# Reading a nanobody interface on a heavy-metal-associated domain, one change at a time

The target is a bacterial heavy-metal-associated domain-containing protein; domains of this family typically bind metal ions such as copper. The sequence used here may be only one domain of the full protein.

Target sequence: MKENNISRYAEKKENALMETVVLKVSGMETEKDPKKVRRAAKQFEGVSKVTVNQETGEVEVGFEPPATLNVIKLAIEEEGFTVSE

The binder is a nanobody, a single antibody domain that reaches its target mostly through three loops, CDR1, CDR2 and CDR3. Residues are numbered sequentially along each chain, not by an antibody scheme.

Starting nanobody: QVQLQESGGGLVQAGGSLRLSCAAAGRTSGIKDVGWFRQAPGKEREFVGTMILKLGLTYYADSVKGRFIISRDNAKNTVYLQMNSLKPEDTAVYYCAADTIIRLTSLRFRYWGQGTQVTVSS

Co-folded model of the target and the binder:
């Protein structure tokens, strides 16, 4: 039951590789800033969902390879925001 | 619409160096990722390295890490692959690829060059 069976099994394998992480992002001061954060994260192949809460600074990111958490964080930081742990 | 053209390939002795160029023309302003790939006879195309242009961040396949260096010249719309300490195993057609999505190691790049042959003799 390894690799041969198929769209349903392949789909489950890809979903099992998907990670969801909540980042703490500060510096979102204007009403336009959540969109900048969302755009920065979504530019990578493998990022499927980005949800931004400007009031708490929480940014939920769903992603799978080739995207990694590290490159997503770097892209958000390049836009001028701070990503903390 | 983006057109990519590789140049700089050729015959070189093992241990030698070559620099490949990937020149881009057309609507290049949205390109975010430029990758290098290679294909030896009878083998599948494989990842060599990539550059995320805005970040200047590079990634390399393990087989070339430390020997190959990607750089760019924004004024000329050109990305380079400096290949040092070449081995016969590096013999392949080298392709550059580009996309408006950051593809990293994936083969799903939208734009591809025609390739340039690199032959490393022992």
């Amino acid at each position: 039951m390894k690799e041969n069976n198929i769209s349903r099994y392949a789909e489950k394998k890809e979903n099992a590789l998907m990670e969801t992480v909540v980042l703490k992002v500060s510096g979102m001061e204007t009403e336009k800033d959540p969109k900048k954060v969302r755009r920065a994260a979504k530019q990578f192949e493998g990022v499927s969902k980005v949800t931004v809460n400007q009031e708490t600074g929480e940014v939920e990111v769903g992603f799978e390879p080739p995207a990694t958490l590290n490159v997503i964080k770097l892209a958000i930081e390049e836009e001028g925001f701070t990503v903390s742990e | 619409q983006v057109q990519l053209q590789e140049s700089g390939g050729g015959l070189v002795q093992a241990g030698g160096s070559l620099r490949l160029s990937c020149a881009a023309a057309g609507r290049t302003s949205g390109i975010k990722d430029v990758g290098w790939f290679r294909q030896a006879p009878g083998k599948e195309r494989e990842f060599v390295g990539t550059m995320i242009l805005k970040l200047g961040l590079t990634y390399y396949a393990d087989s070339v890490k430390g020997r190959f260096i990607i750089s760019r010249d924004n004024a000329k719309n050109t990305v380079y692959l400096q290949m040092n300490s070449l081995k016969p195993e590096d013999t392949a057609v080298y392709y550059c690829a580009a996309d408006t999505i950051i593809r990293l190691t994936s083969l799903r790049f939208r734009y591809w060059g025609q390739g340039t042959q690199v032959t490393v003799s022992s």

The structures and outcomes below are all computed, not measured, and any of them could be wrong.

The site combines helix residues (Gln43, Val71, Leu74, Ala75, Glu78, Glu79) with loop residues (Phe44, Glu45, Pro66, Ala67). It offers greasy patches beside negative charges. In the starting model, CDR2 covers the helix side: Lys54 pairs with the target's Glu79, Leu55 rests on Glu78 and Tyr59 on Val71. CDR3 covers the loops: Ile102 shares backbone hydrogen bonds with Gln43 and Glu45, Arg103 and Arg108 form salt bridges with Glu45, and Leu104 sits against Pro66. Each variant below is compared with the reference, meaning the best design so far.

## Leu55 to Gly and Leu57 to Gln

What happens if two CDR2 leucines facing the helices give way to a glycine and a polar glutamine? The variant is expected to be a weaker binder than the reference. Leu55 packs against the target's Glu78, while Gly55 hardly reaches it. Leu57 makes only light contact with Val71 and Leu74, and Gln57 makes none that lasts. Losing greasy surface probably hurts, though the pair can't be split. The reference stays as it was.

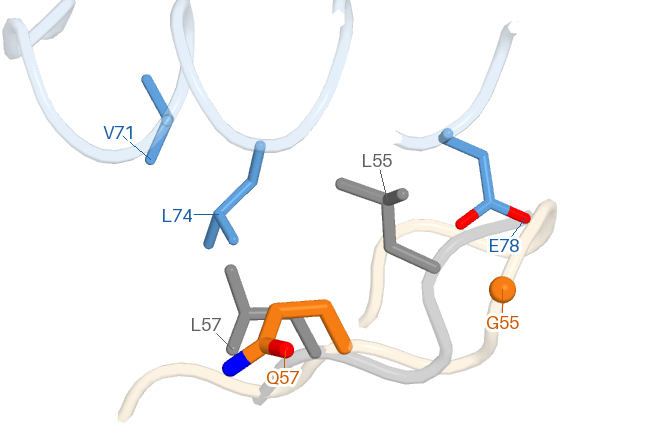
Leu55 to Gly and Leu57 to Gln near the target's Val71, Leu74 and Glu78, with the old side chains in gray, the new ones in orange and the target's residues in blue. Dashes in these pictures mark polar contacts in a single prediction; the text counts only contacts that most of the models share.

## Thr100 to Ser and Arg108 to Gly

Can CDR3 do without the charge at 108 if Thr100 also becomes the slightly smaller serine? This variant comes out far behind in the prediction. Thr100 has no steady contact with the target, but Arg108 holds a salt bridge with Glu45, which glycine cannot form. That loss is the likelier cause, although the two changes were made together. The variant's own pose is too uncertain to read, and the reference is unchanged.

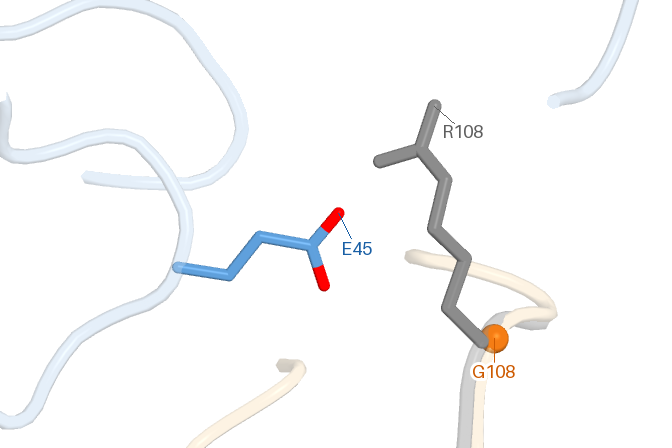
Arg108 to Gly beside the target's Glu45.

## Leu57 to Met

Would a longer, more flexible greasy side chain at 57 make better use of the helix surface? The prediction puts this variant behind the reference. Oddly, Met57 packs against the target's Val71 and Leu74, which Leu57 only grazes. The contacts therefore don't explain the result, and they warn against equating more contact with better predicted binding. Leu57 remains.

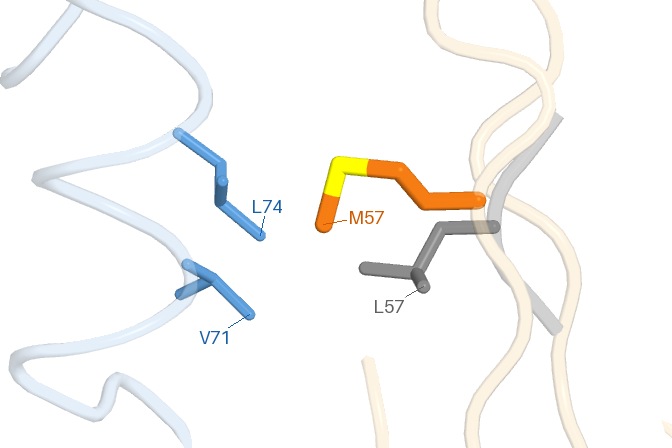
Leu57 to Met near the target's Val71 and Leu74.

## Ile102 to Met

Ile102 sits at the center of the CDR3 contact; can methionine, also greasy, stand in for it? It is expected to be a much weaker binder. In the reference, Ile102 packs against the target's Gln43 and Phe44, and its backbone hydrogen-bonds with Gln43 and Glu45. The model cannot place the variant reliably, so which of these contacts fails is unknown. Methionine's longer, unbranched shape may fit poorly here. Isoleucine stays.

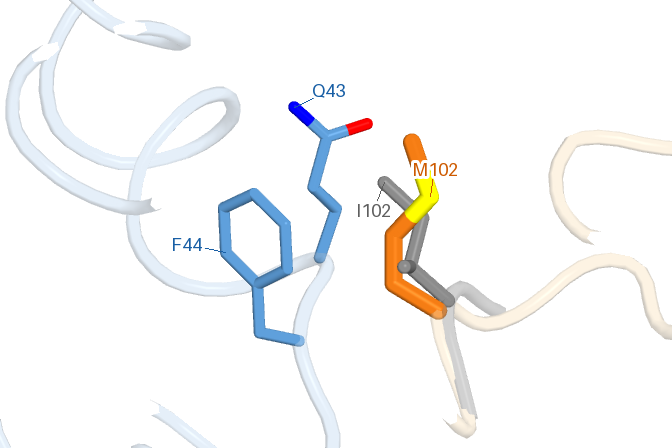
Ile102 to Met beside the target's Gln43 and Phe44.

## Arg103 to Leu

What does position 103 lose if its positive arginine becomes a greasy leucine? A great deal, it seems: the variant comes out far behind in the prediction. Arg103 both packs against the target's Glu45 and forms a salt bridge with it. Leucine carries no charge to answer that glutamate, which is the probable reason. No dependable pose emerges for the variant, and Arg103 is kept.

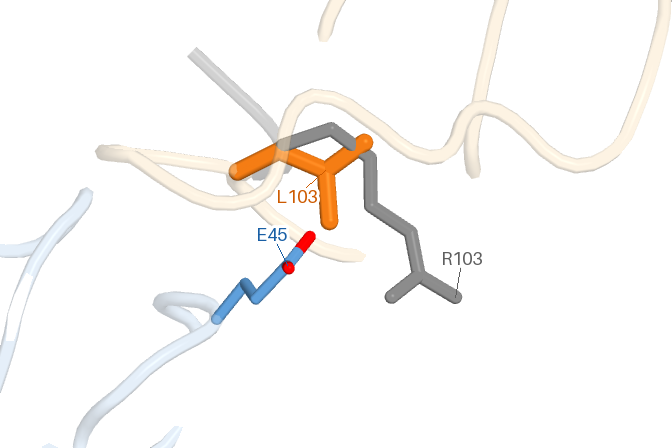
Arg103 to Leu beside the target's Glu45, with the variant laid onto the earlier design's pose.

## Ile52 to Leu and Ile102 to Leu

Leucine has the same size and greasiness as isoleucine, so can it replace Ile52 in CDR2 and Ile102 in CDR3 at once? The variant is expected to be far weaker than the reference. Ile52 only brushes the target's Phe44, whereas Ile102 packs against Gln43 and Phe44 and bonds through its backbone. Side-chain shape may matter at one or both positions, but this pair cannot say which. Neither change is kept.

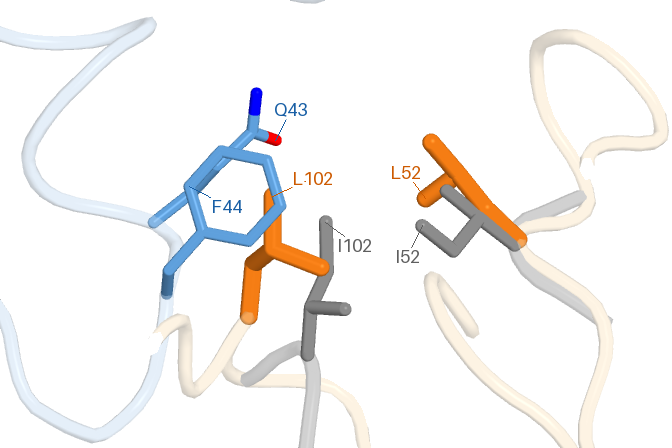
Ile52 to Leu and Ile102 to Leu near the target's Gln43 and Phe44, with the variant laid onto the earlier design's pose.

## Leu104 to Ile and Arg108 to Lys

What if two CDR3 residues are exchanged for close relatives, one greasy for greasy and one positive for positive? This variant is expected to be a stronger binder, and both changes carry forward into a new reference. Ile104 still packs against the target's Pro66, and Lys108 still forms the salt bridge with Glu45. Elsewhere, Leu55 now packs against Leu74, while Tyr59 loosens its hold on Val71. Keeping each side chain's character probably preserves the interface, but the source of the gain can't be assigned to either change.

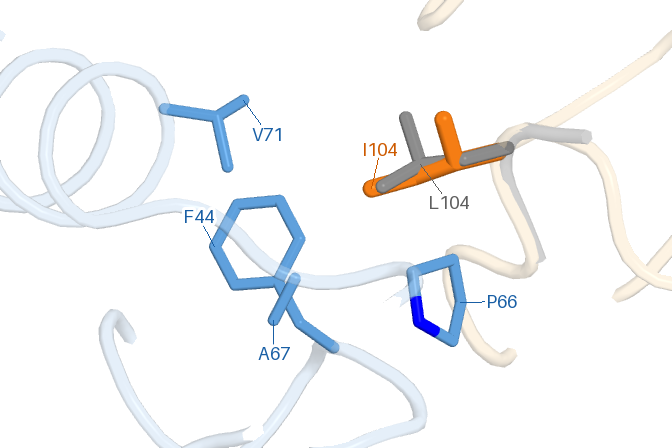
Leu104 to Ile near the target's Phe44, Pro66, Ala67 and Val71.

## Ile101 to Asn

Next to Ile102 sits Ile101, which packs against the target's Glu45; would a polar asparagine serve there? The prediction places this variant far behind the new reference. Asparagine is smaller and much less greasy, so it probably gives up the packing that Ile101 supplies. The model offers no clear view of what replaces it. Ile101 stays.

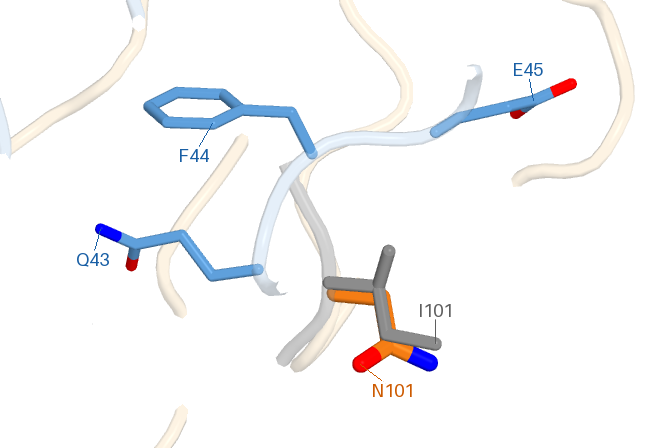
Ile101 to Asn near the target's Gln43, Phe44 and Glu45.

## Ile52 to Leu and Lys108 to Tyr

Can an aromatic tyrosine take over from Lys108 while Ile52 becomes leucine? The variant is expected to be a much weaker binder. Lys108 holds a salt bridge with the target's Glu45, and neutral tyrosine cannot replace it. Ile52 touches Phe44 and Val71 only lightly. The lost charge is a reasonable suspect, but the changes came together and the new pose is unclear. The reference holds.

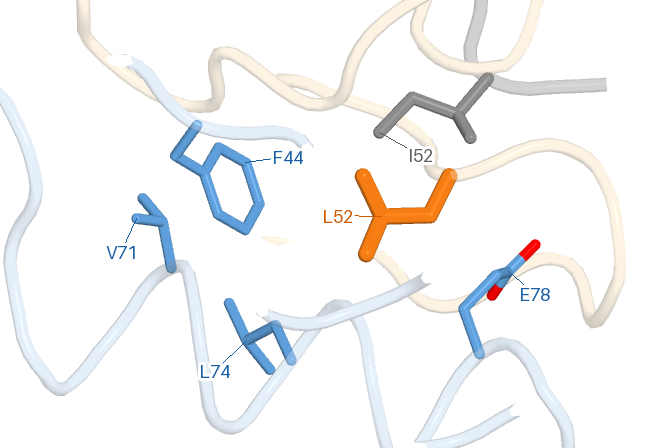
Ile52 to Leu near the target's Phe44, Val71, Leu74 and Glu78.

## Arg103 to Lys

Is a positive charge all that position 103 needs, so that lysine will do? Even this variant falls far behind in the prediction. Arg103 packs against the target's Glu45 as well as pairing with its charge. Lysine keeps the charge but not arginine's broader, flat end group, so charge alone seems not to be enough. No reliable pose shows what Lys103 does instead, and arginine remains.

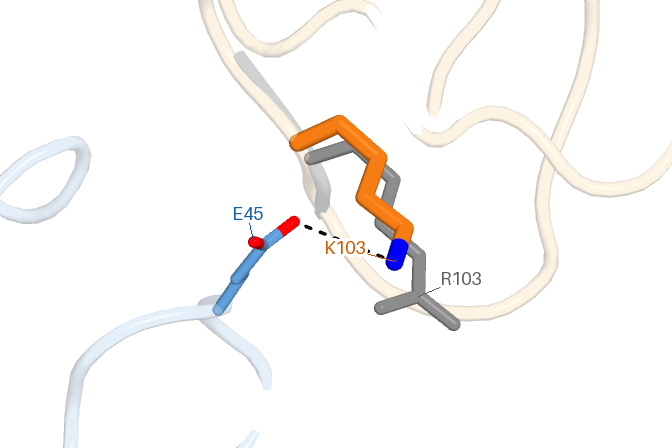
Arg103 to Lys beside the target's Glu45.

## Ile52 to Gly and Ile104 to Thr

How much greasy surface can go, if Ile52 shrinks to glycine and Ile104 becomes the more polar threonine? The variant is expected to be far weaker than the reference. Ile104 packs against the target's Pro66, and Ile52 lightly touches Phe44 and Val71. Both changes remove greasy surface, which likely costs binding, but their shares can't be separated. Both isoleucines stay.

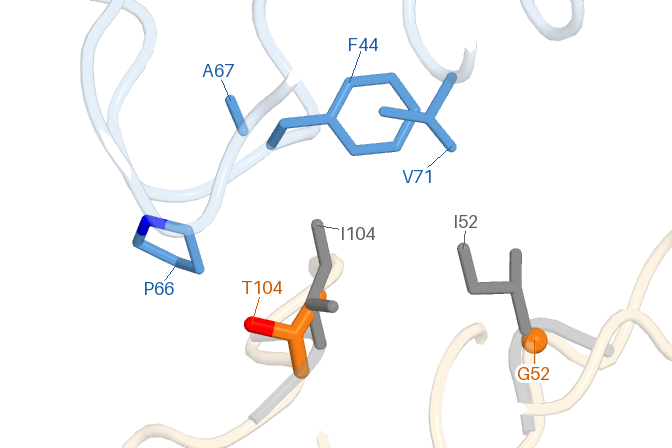
Ile52 to Gly and Ile104 to Thr near the target's Phe44, Pro66, Ala67 and Val71, with the variant laid onto the earlier design's pose.

## Ile102 to Phe

Could a large aromatic ring at 102 cover more of the target's Gln43 and Phe44 than isoleucine does? The variant comes out far behind in the prediction. Ile102 already packs against both residues while its backbone bonds to Gln43 and Glu45. Phenylalanine is bulkier and may not fit in the same space, though the model gives no settled pose to confirm it. Ile102 is retained.

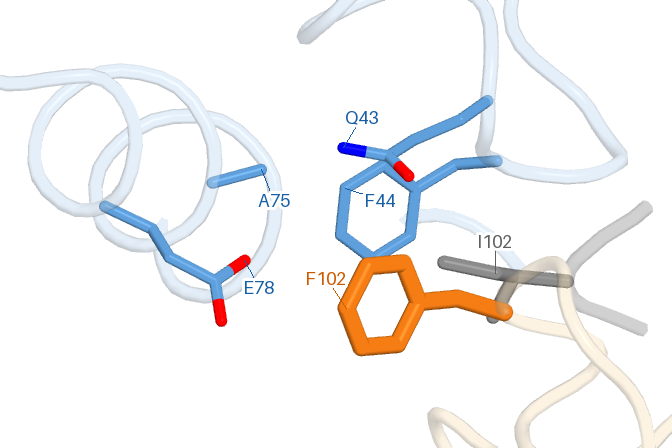
Ile102 to Phe near the target's Gln43, Phe44, Ala75 and Glu78.

## Tyr59 to Arg and Ser106 to Gly

What if CDR2 gains a positive charge at 59 while CDR3 loses its serine side chain at 106? This variant is expected to bind much more weakly. Tyr59 only skims the target's Val71, but Ser106 makes a hydrogen bond to Glu45. A charged arginine suits greasy Val71 poorly, and glycine has no side chain to bond with, so either change could contribute. Neither is adopted.

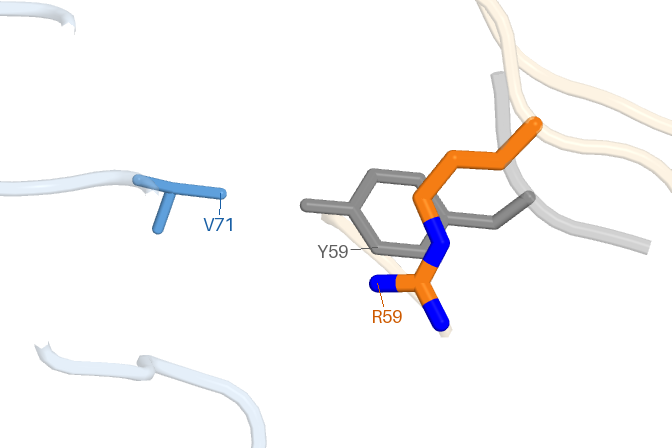
Tyr59 to Arg near the target's Val71.

## Thr105 to Ser

Does it matter if Thr105, which lightly touches the target's Pro66, loses one methyl group and becomes serine? It does: the variant comes out ahead in the prediction and becomes the reference. Ser105 makes no steady contact with the target, so the contacts don't account for the gain. What can be said is that the small touch on Pro66 appears dispensable.

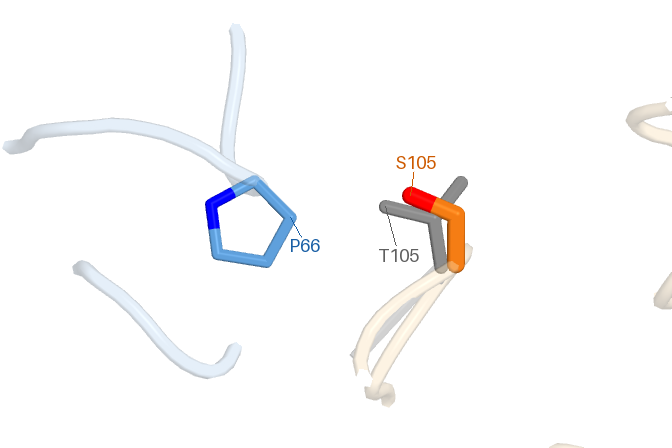
Thr105 to Ser near the target's Pro66.

## Leu57 to His and Ser106 to Gly

With Ser105 in place, can position 57 take a histidine while Ser106 becomes glycine? The variant is expected to be far weaker than the reference. Ser106 hydrogen-bonds to the target's Glu45, and Leu57 lightly touches Val71 and Leu74. The missing serine side chain may matter, but histidine is also more polar than leucine, and the pair leaves the blame shared. Both original residues stay.

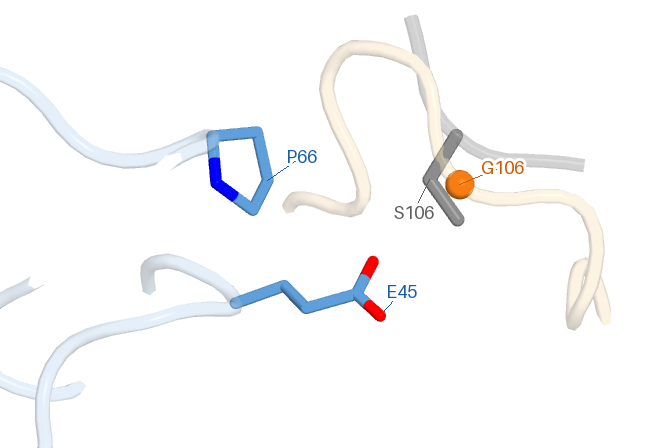
Ser106 to Gly near the target's Glu45 and Pro66.

## Ile52 to Glu and Lys54 to Glu

What follows from placing two negative side chains in CDR2, at 52 and 54? The prediction puts this variant far behind. Lys54 packs against the target's Glu78 and forms a salt bridge with Glu79; a glutamate there would face like charges. Repulsion is the likely problem, though Glu52 also replaces a greasy residue near Phe44 and Val71. The reference keeps Ile52 and Lys54.

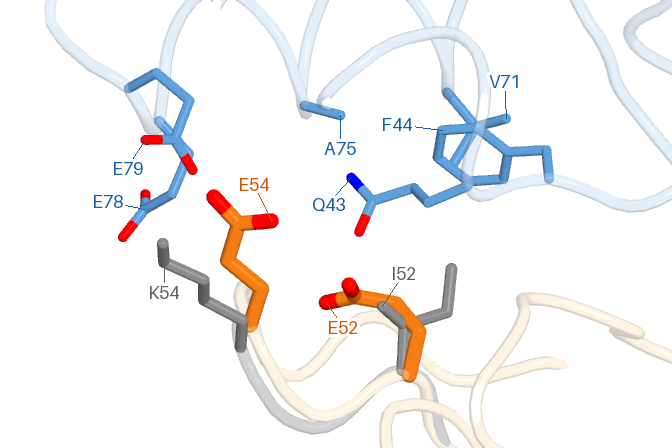
Ile52 to Glu and Lys54 to Glu near the target's Gln43, Phe44, Val71, Ala75, Glu78 and Glu79, with the variant laid onto the earlier design's pose.

## Leu55 to Ile

Can Leu55 be swapped for isoleucine, its equal in size and greasiness? The variant is expected to be a weaker binder. Leu55 packs against both Leu74 and Glu78 of the target, while Ile55 keeps only the Leu74 contact. The different branching probably costs some of that reach. Leu55 stays.

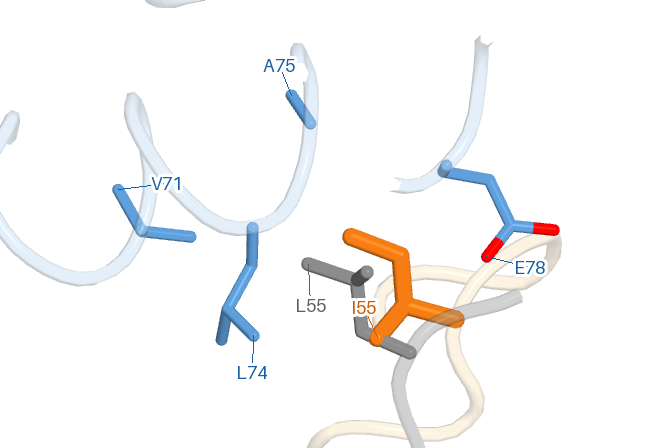
Leu55 to Ile near the target's Val71, Leu74, Ala75 and Glu78.

## Ser106 to Lys and Lys108 to Asn

Can the positive charge move along CDR3, with lysine at 106 and neutral asparagine at 108? This variant comes out far behind in the prediction. In the reference, Ser106 hydrogen-bonds to the target's Glu45 and Lys108 forms a salt bridge with it. Moving the charge probably disturbs that arrangement, but the pose is unreliable and the changes cannot be told apart. Neither is carried forward.

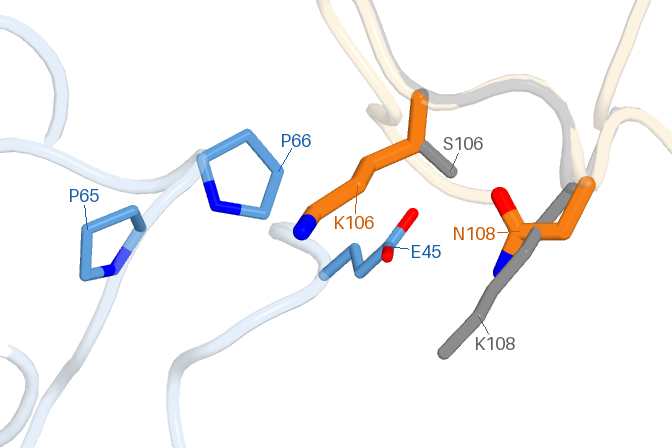
Ser106 to Lys and Lys108 to Asn near the target's Glu45, Pro65 and Pro66, with the variant laid onto the earlier design's pose.

## The design that remains

The best design is the starting nanobody with Leu104 to Ile, Arg108 to Lys and Thr105 to Ser. It is expected to be a far stronger binder than the start, and its modelled interface is a confident one.

Final nanobody: QVQLQESGGGLVQAGGSLRLSCAAAGRTSGIKDVGWFRQAPGKEREFVGTMILKLGLTYYADSVKGRFIISRDNAKNTVYLQMNSLKPEDTAVYYCAADTIIRISSLKFRYWGQGTQVTVSS

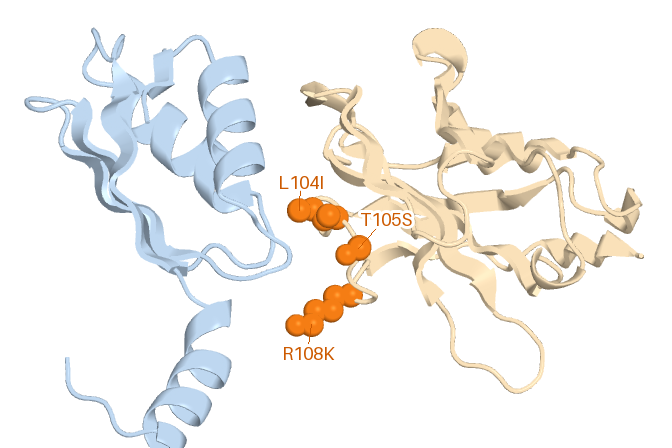
The whole final complex, with the target in pale blue, the binder in pale orange and the side chains that differ from the start as orange spheres.

## What this target wants from a binder

The predictions favor a CDR3 built around the target's Glu45. Arginine at 103 looks essential, since neither leucine nor lysine replaces it. Position 108 seems to want a positive charge: arginine and lysine both pair with Glu45, while every variant with a neutral residue there falls far behind, always alongside a second change. Serine at 106 looks worth keeping for its hydrogen bond, with the same caution.

Between the charges, the predictions favor particular greasy shapes. Ile102 tolerates neither methionine nor phenylalanine, and Ile101 does not tolerate asparagine. Position 104 accepts leucine or isoleucine against Pro66; threonine there was tried only with another change. Serine at 105 is favored, for reasons the contacts don't show.

On the helix side, leucine at 55 is preferred to isoleucine, and leucine at 57 to methionine. Lys54 suits the negative Glu78 and Glu79, so adding negative charge nearby looks unwise. Ile52 is best left alone, although no variant tests it by itself.

The broader lesson is to match charge and greasiness first, then respect shape. Here, even close relatives can fall well behind in the prediction, and extra contact is no guarantee of a gain.